# Side-chain preferences of an antibody Fv against an SCP2 domain

The target is an SCP2 domain-containing protein from Gammaproteobacteria.

Target sequence: MQDARELLTRLPLCFKPDAAGDLSMTAQYLTQHPVYITIENGHCSAHEGLARAPDVTFRIRDDHLIKLMTGRMRGITAFLTGRLKVEGNYRLAQKLQQVFDTSRLR

Starting Fv, numbered sequentially along each chain: VH: QVQLVQSGAEVKKPGASVKVSCKASGYTISTSAVNWMRQAPGQGLEWMGWIIQGFGLTTYADKFQGRVTFTLDTSISTAYMELSRLRSDDTAVYYCARFQSASKYSDELEAIWGQGTLVTVSS VL: DVVMTQSPLSLPVTLGQPASISCRSSQSLVYSNLEPDVHWYLQKPGQSPQLLIYLNSNRASGVPDRFSGSGSGTDFTLKISRVEAEDVGVYYCMQLFDGLYTFGQGTKLEIK

Co-folded model of the target and the binder:
């Protein structure tokens, strides 16, 4: 059984430093058990709980997040249908999609 | 209970512009895109683009790029489509629609369509 | 860029018989575990389109179970197991690819 918190905490394992360049940001996932991701200087880490000042916040149900992270649903589909709500800097949200290879998540 | 109610039919001359409104009524969570489509008499459905609340993000189908503008007035839950430099082949019924989650508690998707607005372009 | 091609464009059917409508995408809509963003609508005469099937195979609320959708890759199919009089109208497939929606040309279903 897949767990949204576990998938989010494993997301740094999918990080592509070469694609990130100088990207610096904090992305907060408001799932049942929140997780935030920090990216800075080619490094990515995940933290349980709420970020102090996230650049972008994603509101999404756990089951939809699991589909998104395991490649069963595209981010654009979730966004246009309202399954994924994006608050804050949407351009950073779009960039975030480019810096992970989630094929490594099971 | 959510409905999309569009403005009434319009008759325009070539070269003019038309602005169609699409008002959401009832309870709505305004996080999905508003899509615009048209259907010429006896023809199929044609997607024109979408606009999404909160970011001013728009996407226009290539055919309409440069002639169509979508706007939102979130204070009155109303989307607008403006098509300029009208030609006789722009005569069509114009629809707004939302393709969205049926509720935050289910996986079901729904489609909510406006009733359509006939725009006739003739000399 | 994506073109959705429906066949047939005209479908006369005898009441109570099955019907099948095909929709082919010019580009593949499916990766290994991705749900296809293909949807089916019925437009009855004088009405706005109504959703029948979302995400390839899921029936929308209130849609009878005689309607089913399937497909993968570039080929998608809507089936009606037994056609009823209220099924008359024009059927459209619609897909989402790279943030763009595209409709097929429509299939007019008529009772013989």
């Amino acid at each position: 059984m897949q767990d949204a918190r576990e998938l989010l905490t494993r997301l740094p394992l999918c990080f592509k430093p070469d694609a990130a360049g100088d990207l610096s940001m904090t992305a907060q996932y408001l799932t049942q058990h929140p997780v935030y991701i920090t990216i800075e200087n080619g490094h990515c880490s995940a933290h349980e709980g709420l970020a102090r000042a996230p650049d972008v916040t994603f509101r999404i149900r756990d089951d939809h997040l699991i589909k998104l992270m395991t490649g069963r649903m595209r981010g654009i589909t979730a966004f246009l249908t309202g399954r994924l709500k994006v608050e804050g800097n949407y351009r950073l949200a779009q960039k975030l999609q480019q810096v992970f290879d989630t094929s490594r998540l099971r | 209970q959510v409905q999309l109610v569009q403005s009434g039919a319009e008759v325009k001359k070539p070269g003019a512009s038309v602005k169609v409104s699409c008002k959401a009524s009832g309870y709505t969570i305004s996080t999905s895109a508003v899509n615009w489509m048209r259907q010429a008499p006896g023809q199929g459905l044609e997607w024109m683009g979408w606009i999404i609340q909160g970011f001013g993000l728009t996407t226009y189908a290539d055919k309409f790029q440069g002639r169509v503008t979508f706007t939102l007035d979130t204070s009155i839950s109303t989307a607008y489509m403006e098509l300029s430099r009208l030609r006789s082949d722009d005569t069509a019924v114009y629809y707004c629609a939302r393709f969205q989650s049926a509720s935050k508690y289910s996986d079901e998707l729904e489609a909510i369509w406006g009733q359509g607005t006939l725009v006739t372009v003739s000399s | 860029d994506v073109v959705m091609t429906q066949s047939p464009l005209s479908l006369p059917v005898t009441l109570g018989q099955p019907a099948s409508i095909s929709c082919r995408s010019s580009q593949s809509l499916v990766y290994s575990n991705l749900e296809p963003d293909v949807h089916w609508y019925l437009q009855k005469p004088g009405q706005s389109p109504q959703l029948l099937i979302y995400l390839n195979s899921n029936r929308a609320s209130g849609v009878p179970d005689r309607f089913s959708g399937s497909g993968s890759g570039t080929d998608f199919t809507l089936k009606i197991s037994r056609v009823e009089a209220e099924d008359v109208g024009v059927y459209y497939c619609m897909q989402l690819f790279d943030g763009l929606y595209t409709f097929g040309q429509g299939t007019k279903l008529e009772i013989k």

All structures and binding effects described here are computed predictions, not experimental measurements.

## 1. Light F97->Y

The edit light F97->Y, in CDR-L3, leaves predicted affinity about the same. The phenylalanine only grazes target R74, and the tyrosine makes no persistent contact with the target. The added hydroxyl appears to find no partner at this peripheral position, and the starting design remains the incumbent.

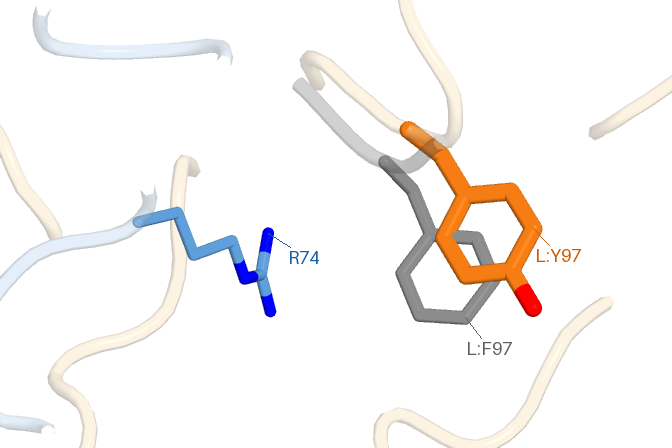
Light F97->Y near target R74, with the old side chain in gray, the new one in orange and target residues in blue. Each close-up shows one of several predicted models, with close polar atoms joined by dashes; some don't hold up in repeat predictions, and the text doesn't count them.

## 2. Heavy F99->I

With heavy F99->I, in CDR-H3, predicted affinity increases greatly. Direct contacts do not explain the gain, since both side chains merely brush target L80 and T81. The differences lie elsewhere: heavy A33 and light Y101 now rest against target L80, and heavy D107 trades its salt bridge to target R61 for one to R83.

Replacing the bulky ring with a smaller, branched hydrophobe may let the surrounding residues close more snugly on the target helix. This mutant becomes the incumbent.

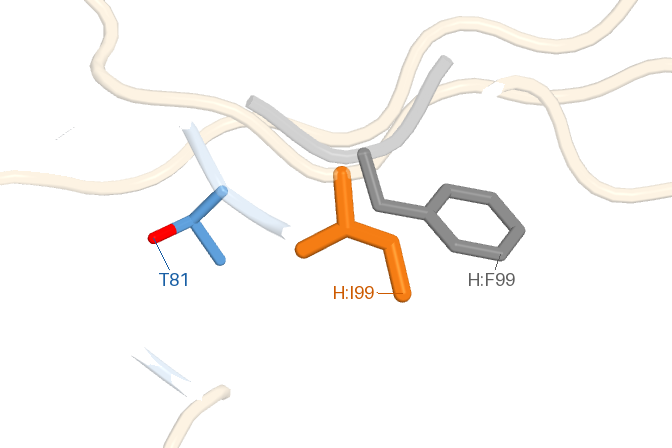
Heavy F99->I beside target T81.

## 3. Heavy I99->L

Heavy I99->L ranks far worse than the incumbent. Leucine loses isoleucine's faint contact with target L80 and T81, and the pose shifts. The main-chain hydrogen bond between heavy S101 and target T81 disappears, as do the bonds from the backbones of heavy Y105 and S106 to target R61.

Since the two residues are isomers, shape probably matters here as well as size. Isoleucine branches at the β-carbon, unlike leucine or phenylalanine, and may support the loop better. It is retained.

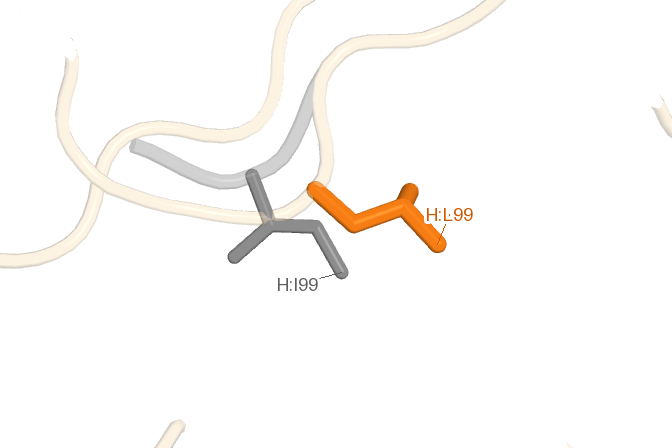
Heavy I99->L, with the old binder superimposed on the new pose and no target residue near enough to draw.

## 4. Heavy Q100->G

The CDR-H3 edit heavy Q100->G is expected to hurt binding. Both residues make only marginal contact with target T81, and the mutant even gains packing between heavy F55 and target F79, so the contacts leave the decline unexplained. Glycine may make the loop more flexible and thus costlier to order on binding. The incumbent keeps its glutamine.

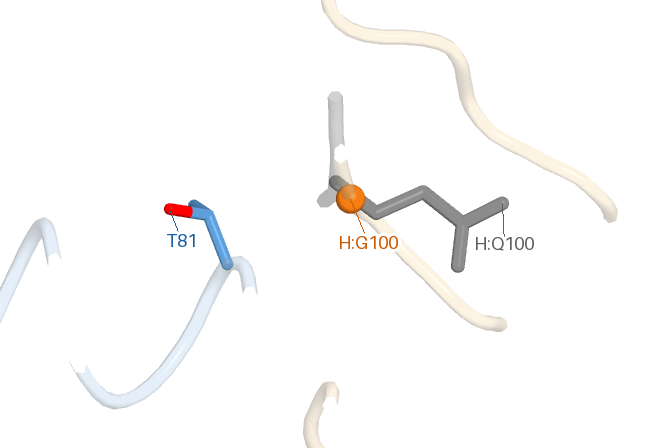
Heavy Q100->G next to target T81.

## 5. Light Y31->N

Light Y31->N, in CDR-L1, ranks about level with the incumbent. The tyrosine lies against the target's terminal R106, whereas the shorter asparagine just reaches target R74.

The pose also moves. Heavy T31 leaves target K85 for Y90, and heavy W50 and F55 gain contact with target I76 and F79, respectively. In exchange, heavy S32 leaves target T81, and heavy A33 loses its main-chain hydrogen bond to target L80. These gains and losses may roughly cancel, and the edit is not carried forward.

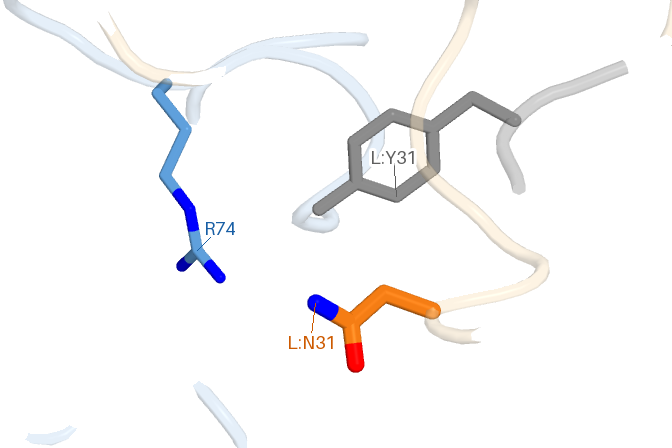
Light Y31->N near target R74, with the old binder overlaid on the new pose.

## 6. Heavy S32->R

The mutant carrying heavy S32->R, in CDR-H1, is expected to be a much weaker binder. Serine fits against target T81, while arginine only skims target F79. The pose shifts, bringing heavy T31, W50 and F55 the same new partners as in mutant 5, and heavy A33 loses both its hydrogen bond and its packing with target L80.

Because a similar rearrangement is tolerated in mutant 5, the likely problem is a long, charged side chain in a space suited to a small one. The incumbent stands.

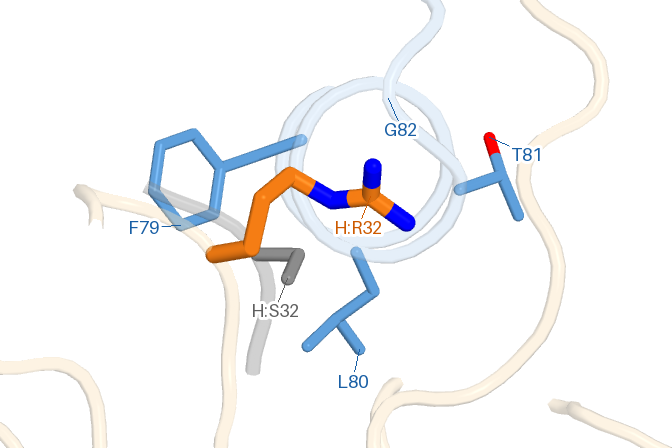
Heavy S32->R with target F79, L80, T81 and G82, the old binder superimposed on the new pose.

## 7. Light Y101->W

Predicted affinity is far lower for light Y101->W, in CDR-L3. The tyrosine sits against target L80, but the tryptophan mutant cannot be placed reliably on the target, so its contacts are unknown. The larger indole might crowd the residues gathered around target L80, although this is conjecture. Tyrosine stays.

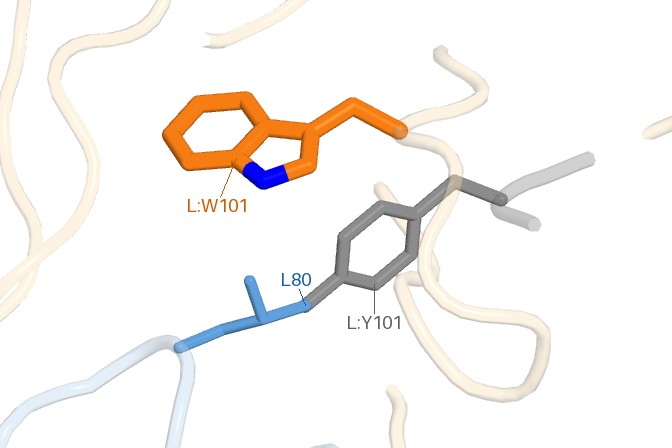
Light Y101->W and target L80.

## 8. Heavy Y105->L

Heavy Y105->L, in CDR-H3, sharply decreases predicted affinity. The backbone of the tyrosine hydrogen-bonds to target R61, whereas leucine retains only a glancing contact with that residue. Leucine has the same backbone atoms, which suggests that the aromatic side chain helps hold them in position. The edit is discarded.

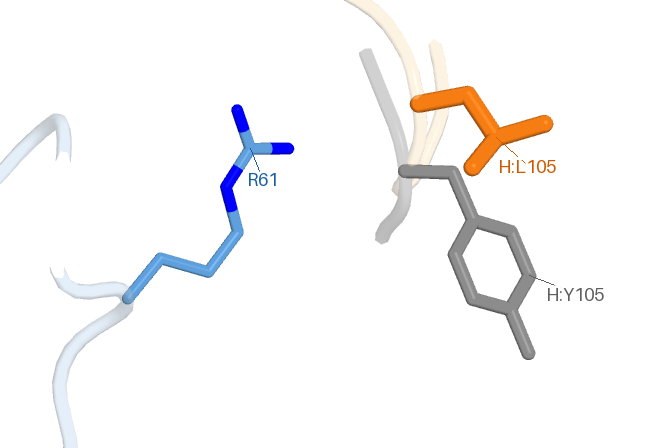
Heavy Y105->L beside target R61.

## 9. Light L29->E

The CDR-L1 mutant light L29->E ranks worse than the incumbent. Leucine hardly meets target R74, and glutamate forms a salt bridge with it. Elsewhere, light L34 gains contact with target R72, and heavy D107 switches its salt bridge from target R83 back to R61. However, backbone hydrogen bonds are lost between light E35 and target R72 and between heavy Y105 and target R61.

The leucine may anchor its own loop, a role for which the new charge pair seems not to compensate. The incumbent is unchanged.

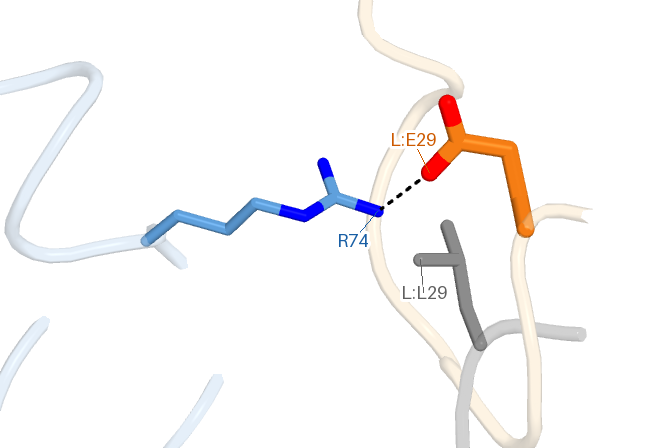
Light L29->E with target R74.

## 10. Heavy S101->Y

Heavy S101->Y, in CDR-H3, is expected to hurt binding severely. The serine shares a main-chain hydrogen bond with target T81, and the tyrosine instead lies against target T81 and R83. Heavy T31 gains a hydrogen bond to the backbone of target G82, and heavy D107 escapes the like charge of target D63.

Yet heavy Y105 and S106 both lose their backbone bonds to target R61, the former now simply resting on it and the latter bonding to target R83. The large ring plausibly displaces the loop at a cost exceeding these gains, and serine is kept.

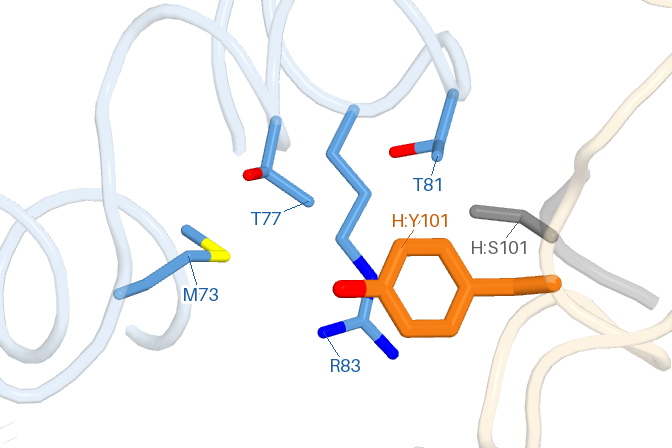
Heavy S101->Y among target M73, T77, T81 and R83.

## 11. Heavy W50->L

With heavy W50->L, in CDR-H2, predicted affinity decreases greatly. Leucine still meets target L80, as tryptophan does, but the pose changes. Heavy T31 and S32 part from target K85 and T81, and heavy A33 loses its main-chain bond to target L80, while light E35 gains a salt bridge to target R83.

The broad indole probably gives the target helix a platform that a smaller hydrophobe cannot supply. Tryptophan remains in the incumbent.

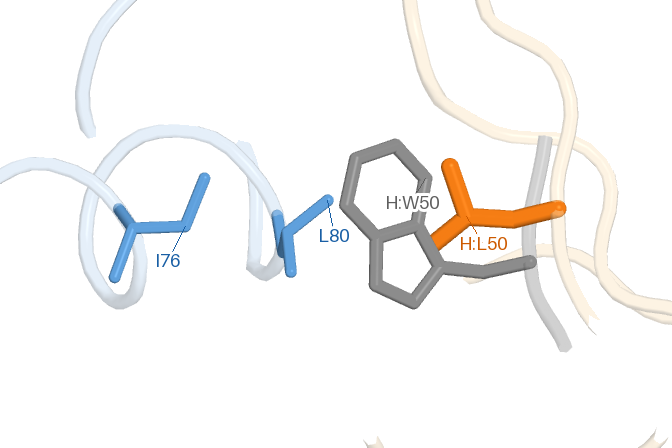
Heavy W50->L near target I76 and L80.

## 12. Heavy I52->P

Heavy I52->P, also in CDR-H2, ranks far worse. Both residues contact target F79, and heavy I99 settles more closely on target T81 in the mutant. However, heavy F55 leaves target V86, light L34 leaves target M73, and the main-chain bond between heavy S101 and target T81 breaks.

Proline restricts backbone geometry and lacks an amide hydrogen, so it may distort the loop with consequences across the interface. The edit is not adopted.

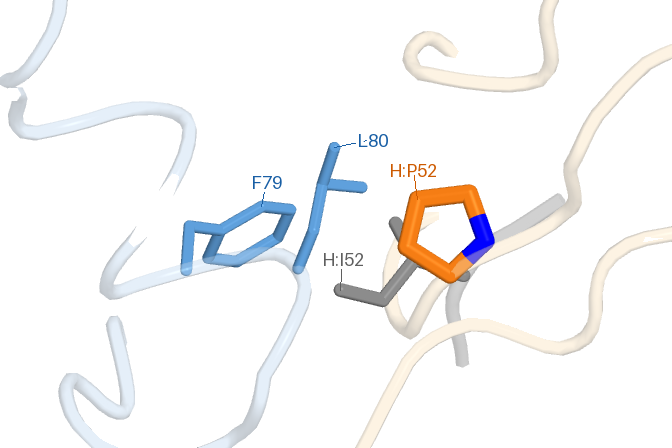
Heavy I52->P beside target F79 and L80.

## 13. Heavy D107->F

The CDR-H3 mutant heavy D107->F is expected to be a stronger binder. Aspartate forms salt bridges with target K67 and R83 and hydrogen bonds with target H64 and R83, but it also lies near the negative target D63. Phenylalanine instead nestles against target R59, I60, R61, R83 and K85.

The pose shifts as well. Heavy W50 gains target I76, and heavy F55 gains target F79 and a backbone hydrogen bond to target Q94. Heavy T31 and S32 lose their packing, and heavy A33 its bond to target L80.

Arginine and lysine offer long aliphatic stems and cationic ends, both compatible with an aromatic ring. That fit, together with relief of charge repulsion, may explain the gain. The mutant becomes the incumbent.

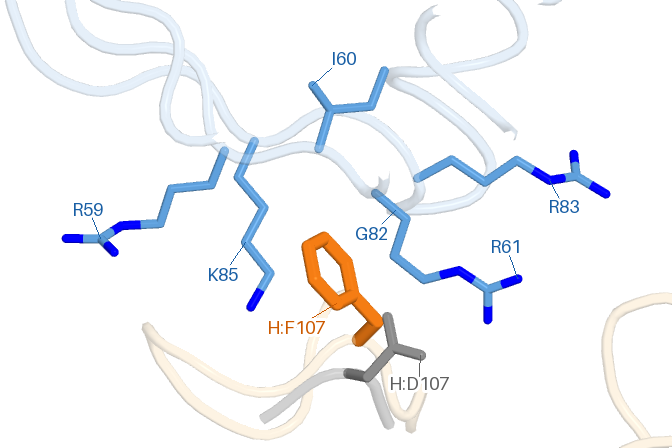
Heavy D107->F with target R59, I60, R61, G82, R83 and K85, the old binder overlaid on the new pose.

## 14. Heavy F107->Y

Predicted affinity is higher with heavy F107->Y. Of the phenylalanine's partners, tyrosine keeps target R61 and R83, and it adds a hydrogen bond to the backbone of R61. New backbone bonds join heavy T31 to target Y90 and heavy Q53 and G54 to target R91, while those from heavy F55 to target Q94 and from heavy S103 and K104 to target K85 are lost.

The hydroxyl seems to give the ring a directional anchor, though the distant changes may contribute too. The edit is kept.

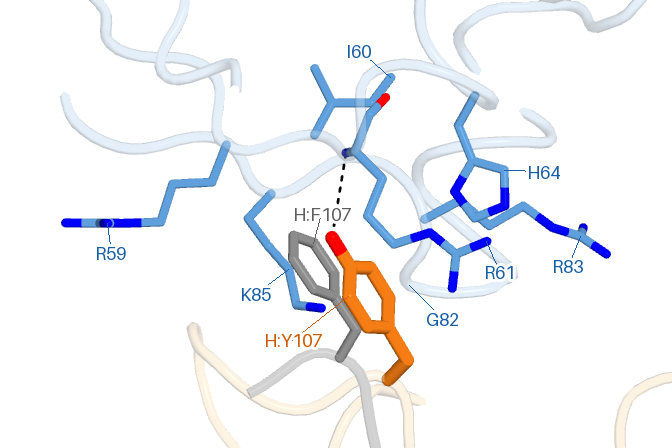
Heavy F107->Y with target R59, I60, R61, H64, G82, R83 and K85.

## The resulting design and what the predictions favor

The best design overall is mutant 14, heavy F99->I/D107->Y, which ranks far better than the starting Fv.

Final sequence: VH: QVQLVQSGAEVKKPGASVKVSCKASGYTISTSAVNWMRQAPGQGLEWMGWIIQGFGLTTYADKFQGRVTFTLDTSISTAYMELSRLRSDDTAVYYCARIQSASKYSYELEAIWGQGTLVTVSS VL: DVVMTQSPLSLPVTLGQPASISCRSSQSLVYSNLEPDVHWYLQKPGQSPQLLIYLNSNRASGVPDRFSGSGSGTDFTLKISRVEAEDVGVYYCMQLFDGLYTFGQGTKLEIK

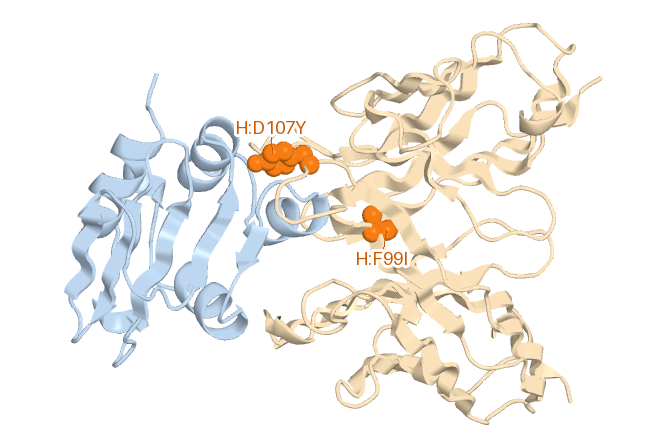
The whole final complex, with the target in pale blue, the binder in pale orange and side chains that differ from the start as orange spheres.

The predictions favor a hydrophobic cradle for target I76, F79, L80 and T81, supplied in the final model by heavy W50, I52, F55 and L109 and light L55 and L96. Around it, the backbones of heavy T31, Q53 and G54 engage target Y90 and R91, while light D37 and D98 pair with target R83 and R74, respectively.

At heavy 107, facing target R61 and R83, an aromatic ring is preferred to aspartate, and tyrosine is the best of those tried. Heavy 99 favors isoleucine over leucine or phenylalanine despite making little direct contact. The models also favor keeping small serines at heavy 32 and 101, tryptophan at heavy 50, and tyrosines at heavy 105 and light 101.

They disfavor edits likely to disturb loop shape: proline at heavy 52, glycine at heavy 100 and glutamate at light 29. Although this target surface is rich in arginine, a new salt bridge does not by itself raise predicted affinity, and each added contact must be weighed against what the edit displaces.